Engineer: The target is the Clr5 domain-containing protein from Colletotrichum.

Target sequence: MGSSHSVTSKPNGYYGLQDISSYAAKLRSTPYYVQQVLQLAKSQQDRFHRIFDEESESNYRIKRGWEMDKYQARQTLAGRKLRRSIRDMDREMAHQLRVNHNKFRARKQRALDVFKYEWKHNNLARRYPYWGRNLTC

Starting binder: MEESIEEVLANPENVLGAVLIPFDDFAIIIVVTRSGDVVVQRLKSLSEIRSFLRGLDPEILRMIRGGSRFLSKFD

A model of the two together, with the target as the first chain:
């Protein structure tokens, strides 16, 4: 029961299924290779979600910092000098965001390479030969 | 392989689990049915990802959501 002095939302706290015991029972009744696929895929999804969240936070900090600098410029400059300063800040911000994107893209690529390796070494490549094709652009 | 991802997802009560593995401009969707079938499909662009998520049953969407802000940009 929810502590908002209302109904418990326990079913909403579980990973898309009714509860953990029900999910575990259904998973046990499926072939082991299916269990491996779900466990591996979920682990990879969690890793990618974390990387995306970290990138989003990093981008936000960069943008916020430049918005503060632009605010300061608007308080101290005017006319052509202000317009040039804003343009330079936007250019530098775009540069910093590109560098940040490349850093996180490298992390995502490394995570994908680990996933491909795990897929191969759990014999999933033999069972699902199209998997490798679906992992690349 | 015989069934498309669209055919499998048209019957959401038969979905045992679903996982979306995102990259910047593509994603891999993996769906497992209660009969044990596994369907794997690449979503090749942001447009395909956006279209896929818009047509997705809310219950399956909850299966692939993991608290990540990645999916929030497609609200």
């Amino acid at each position: 029961m929810g502590s908002s002095h209302s109904v418990t939302s326990k079913p909403n706290g579980y990973y898309g299924l009714q509860d953990i015991s029900s999910y575990a029972a259904k998973l046990r009744s499926t072939p082991y290779y299916v269990q491996q696929v779900l466990q591996l895929a979920k682990s990879q999804q969690d890793r990618f979600h974390r990387i995306f969240d970290e990138e989003s936070e990093s981008n936000y900090r960069i943008k916020r910092g430049w918005e503060m600098d632009k605010y300061q410029a608007r308080q101290t400059l005017a006319g052509r000098k202000l317009r040039r300063s804003i343009r330079d800040m936007d250019r530098e911000m775009a540069h910093q965001l590109r560098v940040n994107h490349n850093k996180f893209r490298a992390r995502k690529q490394r995570a994908l390479d680990v996933f491909k390796y795990e897929w191969k070494h759990n014999n999933l490549a033999r069972r699902y030969p199209y998997w490798g094709r679906n992992l690349t652009c | 392989m015989e069934e498309s991802i669209e055919e499998v997802l048209a019957n959401p009560e038969n979905v045992l689990g679903a996982v979306l593995i995102p990259f910047d401009d593509f994603a891999i969707i993996i769906v497992v049915t209660r009969s044990g079938d596994v369907v794997v499909q690449r979503l090749k662009s942001l447009s395909e990802i956006r279209s896929f998520l818009r047509g997705l049953d809310p219950e399956i969407l909850r299966m692939i959501r993991g608290g990540s802000r990645f999916l929030s940009k497609f609200d």

Analyst: All structures and binding effects discussed here are predicted rather than measured.

Engineer: The first step is Val19Phe/Lys73Glu. The binder's Val19 lies against the target's Ala41, Lys42 and Gln45, while Lys73 has no steady contact. Is this bad news for predicted binding?

Analyst: No, predicted binding improves, and both mutations carry forward. Phe19 keeps those contacts and adds the target's Leu38, while Glu73 stays clear. The larger ring plausibly covers more of that helix, though neither mutation is tested alone.

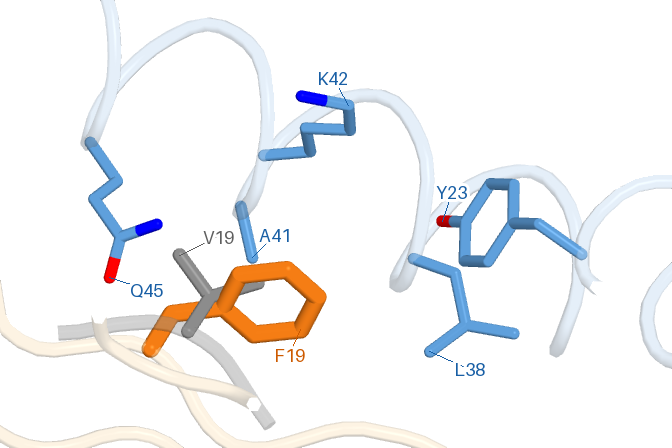
Val19Phe near the target's Leu38, Ala41, Lys42 and Gln45, with the old side chain gray, the new one orange and target residues blue. Dashes in these pictures mark polar contacts in a single prediction; the text follows the consensus of the predictions, so the two can differ.

Engineer: Is Phe19Met/Phe26Tyr predicted to bind better or worse than the best design so far? Phe19 covers that target helix, and the binder's Phe26 has no regular partner.

Analyst: Far worse, by prediction, with no reliable bound structure. Flexible methionine may replace the rigid ring poorly, but Tyr26 could also be responsible.

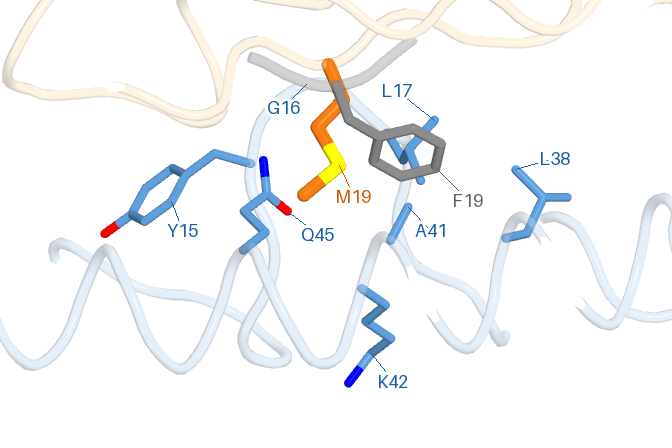
Phe19Met beside the target's Leu38, Ala41, Lys42 and Gln45.

Engineer: Does Phe23Glu/Ser68Thr strengthen modelled binding? Phe23, on the binder's first strand, meets the target's Phe48, Lys108 and Leu112. Ser68, in a loop, touches the target's His49.

Analyst: No, predicted binding is much weaker, and the binder's placement becomes uncertain. Despite the nearby lysine, a carboxylate probably suits this largely hydrophobic patch badly. Thr68's share is unknown.

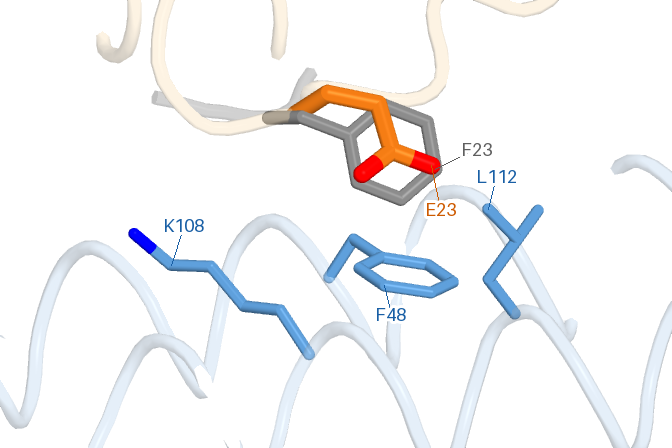
Phe23Glu laid onto the earlier pose, with the target's Phe48, Lys108 and Leu112.

Engineer: Is the binder expected to do better or worse after Val39Ala/Arg69Glu? Val39 makes no lasting contact, and Arg69's backbone hydrogen-bonds to the target's Asp53.

Analyst: Much worse, the predictions say, and no trustworthy complex emerges. Swapping a positive charge for a negative one near Asp53 may cause repulsion, and Ala39 could weaken the binder's third strand.

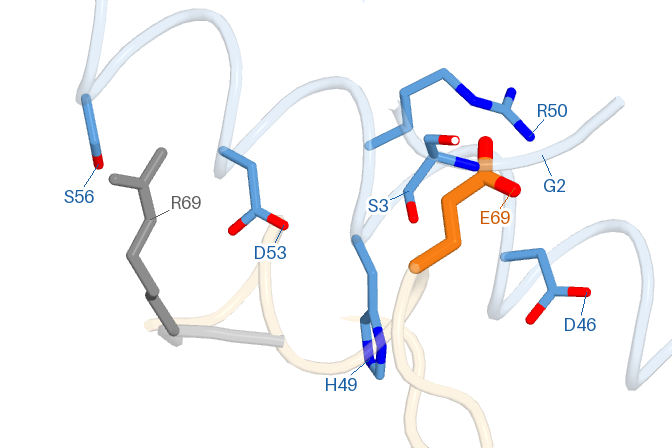
Arg69Glu laid onto the earlier pose, near the target's His49, Arg50 and Asp53.

Engineer: Is Leu20Phe/Ile21Val bad news? Leu20's backbone hydrogen-bonds to the target's Gln45 and His49, while Ile21 rests against its Gln44, Phe48 and Phe115.

Analyst: Yes, expected binding drops sharply, with no dependable pose. Valine may underfill the space beside those aromatic rings, or Phe20 may disturb the strand.

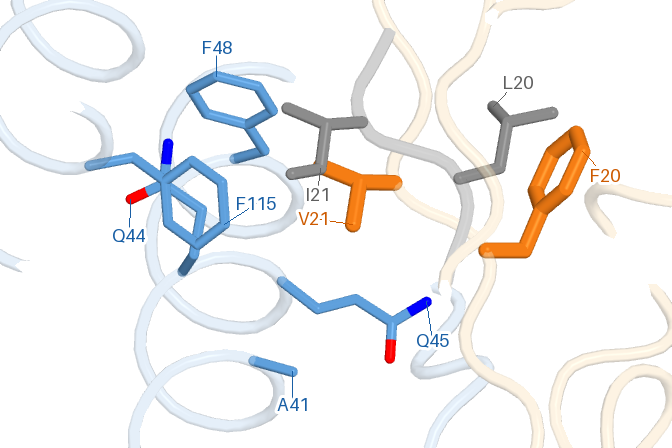
Leu20Phe/Ile21Val with the target's Gln44, Gln45, Phe48 and Phe115.

Engineer: How would Arg42Gln/Arg69Gly compare with the best design so far? Arg42 touches the target's terminal Cys137, and Arg69 has that backbone bond to Asp53.

Analyst: It is predicted to bind worse, with an unresolved pose. Both replacements of Arg69 remove a positive charge near Asp53, which may matter, but each comes with another mutation.

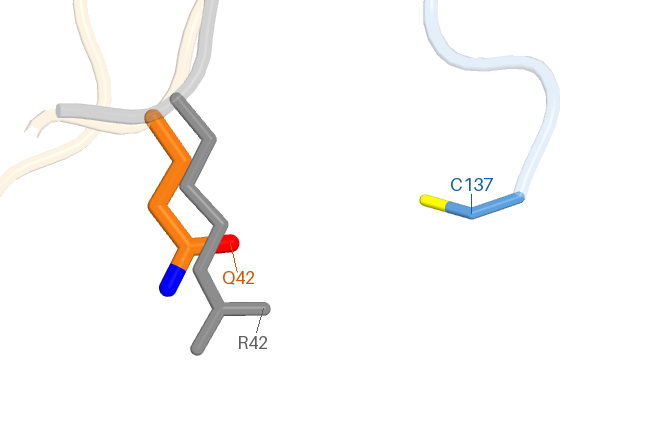
Arg42Gln beside the target's Cys137.

Engineer: Does Phe19Met/Ile21Phe strengthen predicted binding? Phe19 contacts the target's Leu38, Ala41, Lys42 and Gln45, and Ile21 its Gln44, Phe48 and Phe115.

Analyst: No, computed binding is far weaker, and no convincing arrangement appears. Met19 now features in two such results, which casts suspicion on it without settling the effect of Phe21.

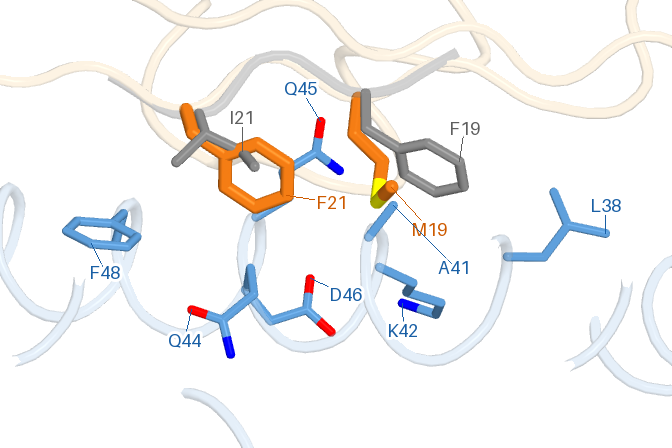
Phe19Met/Ile21Phe laid onto the earlier pose, along the target's Leu38, Ala41, Gln45 and Phe48.

Engineer: Would computed binding be better or worse after Glu2Pro/Ile21Phe? Glu2, in a binder loop, has no steady partner, and Ile21 still meets the target's Gln44, Phe48 and Phe115.

Analyst: Far better, by prediction, and both mutations join the best design so far. The pose shifts: Phe21 lies against the target's Gln44, Gln45 and Phe48, while Pro2 grazes its Trp131. New hydrogen bonds link the binder's Pro22, Gly67 and Ser68 to the target's Lys108, His49 and Gln45, respectively, although Phe19 loses some contact.

A broad ring probably suits the surface beside Phe48. Given the previous step, it may need Phe19 or Pro2 alongside it.

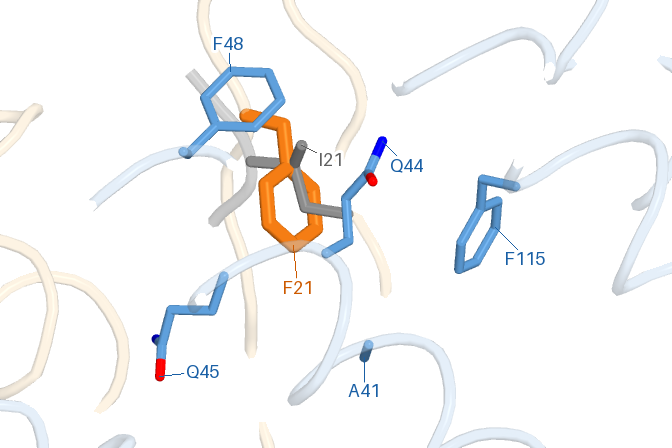
Ile21Phe with the target's Gln44, Gln45, Phe48 and Phe115.

Engineer: Is Phe23Ile/Arg65Pro bad news? Phe23 touches the target's Phe48, Lys108 and Leu112, with a backbone bond to Arg105. Arg65, in the binder's third helix, has no stable contact.

Analyst: Yes, modelled binding falls a long way, leaving the pose in doubt. Isoleucine lacks the ring's flat face, and proline, with no backbone amide hydrogen, may distort the helix.

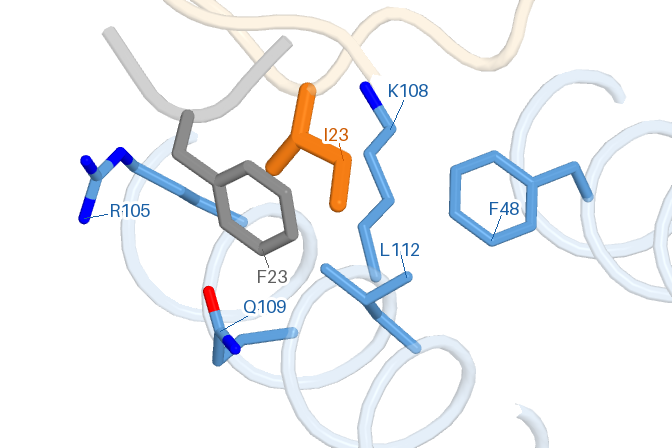
Phe23Ile near the target's Phe48, Arg105, Lys108 and Leu112.

Engineer: Is Val40Ile/Arg65Pro expected to bind better or worse than the best design so far? Val40, on the binder's third strand, sits against the target's Trp131 and Leu135, while Arg65 stays clear.

Analyst: Far worse, in the prediction. The binder shifts, with Ile40 meeting the target's Trp119 and Trp131, and Pro65 its Gln45 and His49. The three hydrogen bonds gained with Glu2Pro/Ile21Phe disappear. Helix distortion would fit both Pro65 variants, though the bulkier Ile40 may contribute.

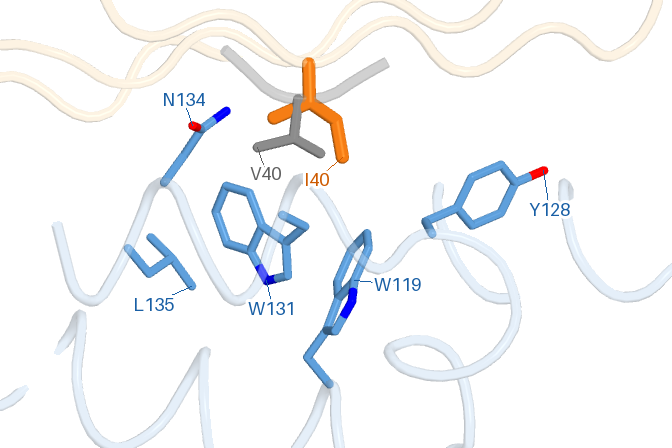
Val40Ile among the target's Trp119, Trp131 and Leu135.

Engineer: Does Arg34Ser/Met63Phe strengthen computed binding? The binder's loop residue Arg34 is near a like charge, the target's Lys26, and its helical Met63 just brushes the target's Gly16.

Analyst: No, predicted binding weakens greatly. Ser34 touches Lys26 without the repulsion, and Phe63 reaches the target's Tyr14, Tyr15 and Gly16. But the pose moves and the same three hydrogen bonds vanish, so the local gains may cost the wider fit.

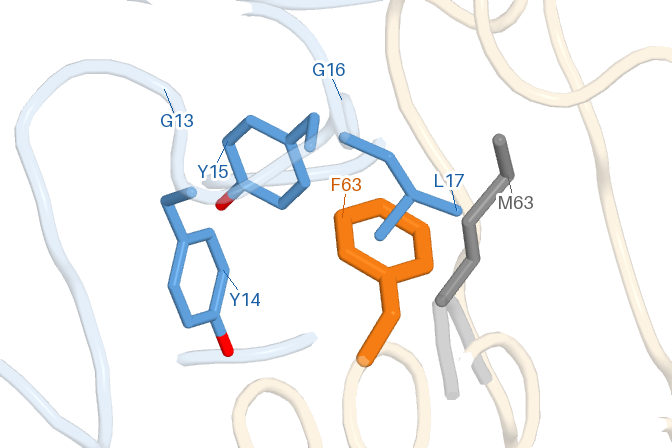
Met63Phe beside the target's Tyr14, Tyr15 and Gly16.

Engineer: Is the binder predicted to do better or worse after Asp24Glu/Phe26Leu? Asp24, in a loop, hydrogen-bonds to the target's His101 and forms a salt bridge with its Arg105. Phe26 only skims Arg105.

Analyst: Much worse, as modelled, with no credible placement. Glutamate keeps the charge, but its extra length may misalign those bonds. Alternatively, Phe26 may support the binder's fold.

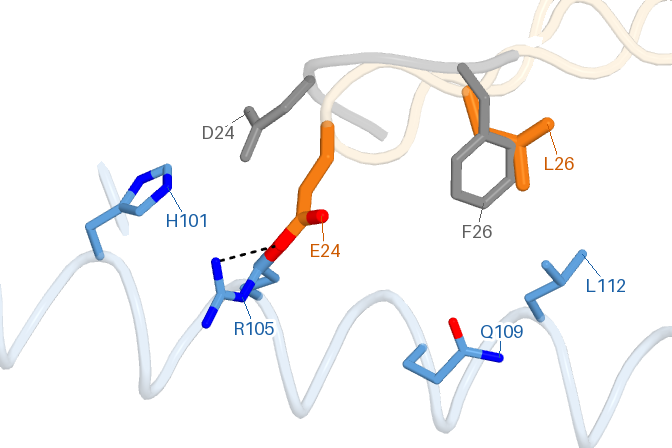
Asp24Glu/Phe26Leu near the target's His101 and Arg105.

Engineer: Is Phe23Tyr/Val32Ala bad news? Phe23 occupies the target's Phe48, Lys108 and Leu112 patch, and Val32, on the binder's second strand, touches the target's Leu38.

Analyst: No, it is good news for predicted binding, and both mutations are kept. Tyr23 and Ala32 retain those side-chain contacts, and Phe19 regains the target's Gln45, though the backbone bonds to its Arg105 and Lys108 go. Tyrosine preserves the ring, and alanine may allow a closer fit, but the contacts don't clearly explain the gain.

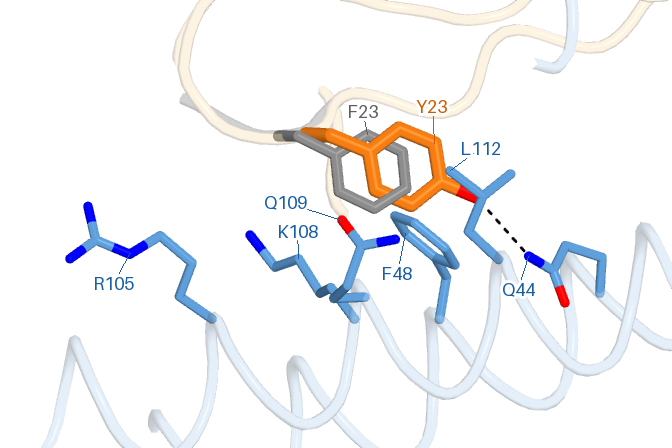
Phe23Tyr with the target's Phe48, Arg105, Lys108 and Leu112.

Engineer: Is Phe26Arg/Ile30Leu predicted to bind better or worse than the best design so far? Both are on the binder's second strand, where Phe26 has no steady contact and Ile30 meets the target's Phe115.

Analyst: Far worse, as computed. Leu30 adds the target's Val37 and Trp131, and Arg26 finds no partner. The binder's Arg69 loses a backbone bond to the target's His49, and Phe70 leaves its Gln45. Every replacement of Phe26 accompanies a large drop, suggesting a structural role, though none comes alone.

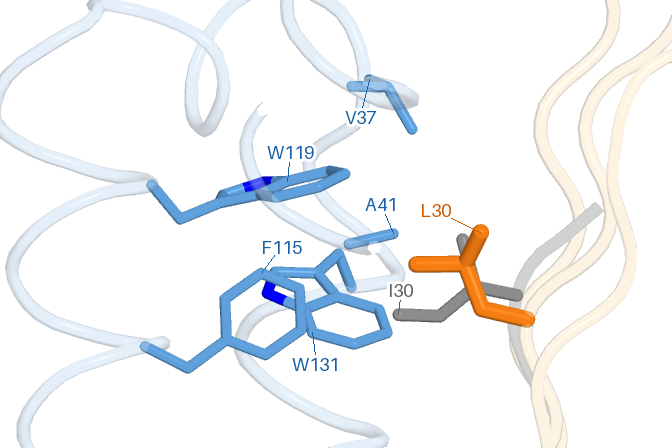
Ile30Leu among the target's Val37, Phe115 and Trp131.

Engineer: Does Tyr23Ile/Ala32Val strengthen modelled binding? Tyr23 lies against the target's Phe48, Lys108 and Leu112, and Ala32 against its Leu38.

Analyst: No, expected binding weakens. Ile23 keeps those neighbours and adds the target's Arg105, and Val32 still meets Leu38. However, the binder's Phe19 and Phe70 lose the target's Gln45, and Phe21 loses its Ala41. A ring at 23 and a small residue at 32 may together seat the binder better.

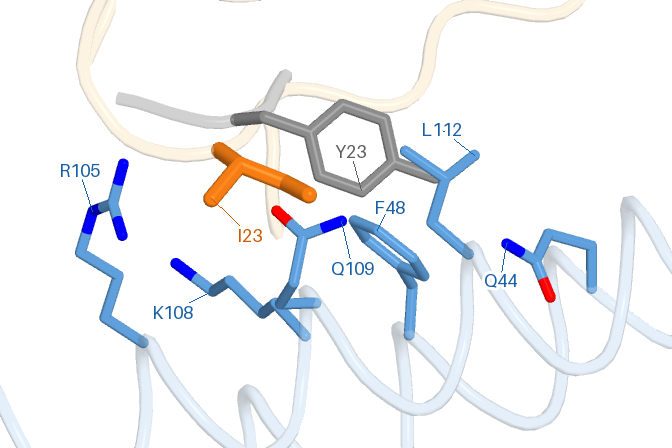
Tyr23Ile with the target's Phe48, Arg105, Lys108 and Leu112.

Engineer: Would predicted binding be better or worse after Phe19Trp/Phe21Tyr? Phe19 touches the target's Ala41 and Gln45, and Phe21 touches those plus Gln44 and Phe48.

Analyst: Far worse, the predictions indicate, with no well-defined complex. Tryptophan may be too bulky here, or tyrosine's hydroxyl may be buried without a partner.

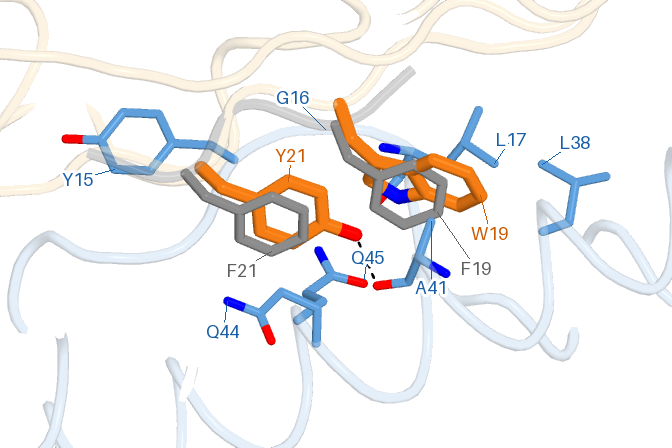
Phe19Trp/Phe21Tyr near the target's Ala41, Gln44 and Gln45.

Engineer: Which design is best overall?

Analyst: The one carrying Glu2Pro/Val19Phe/Ile21Phe/Phe23Tyr/Val32Ala/Lys73Glu. It has a confidently modelled interface and is predicted to bind far better than the start.

Final binder: MPESIEEVLANPENVLGAFLFPYDDFAIIIVATRSGDVVVQRLKSLSEIRSFLRGLDPEILRMIRGGSRFLSEFD

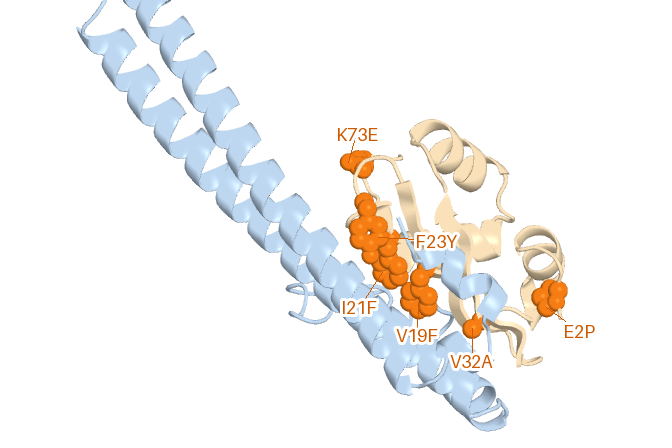
The final complex, with the target pale blue, the binder pale orange and the changed side chains as orange spheres.

Engineer: What does this target want from a binder?

Analyst: The predictions favor a row of rings on the binder's first strand: phenylalanines at 19 and 21 along the target's Ala41 to Phe48, and tyrosine at 23 against its Phe48, Lys108 and Leu112. They also favor keeping the short, acidic Asp24 by the target's His101 and Arg105.

Compact hydrophobic residues suit the other strands, with Ile30 at the target's Phe115, Ala32 at its Leu38, and Val40 among its Trp119, Trp131 and Leu135. The binder's Gly67 to Phe70 add hydrogen bonds and packing around the target's Gln45, His49 and Phe52, with Arg69 forming a salt bridge to its Asp53.

The predictions argue against methionine or tryptophan at binder position 19, losing the ring at 23, proline at 65, and replacing Phe26 or Arg69. They also warn against extra local contacts that come at the cost of the existing hydrogen bonds. Since every step pairs two mutations, these single-position preferences remain inferences.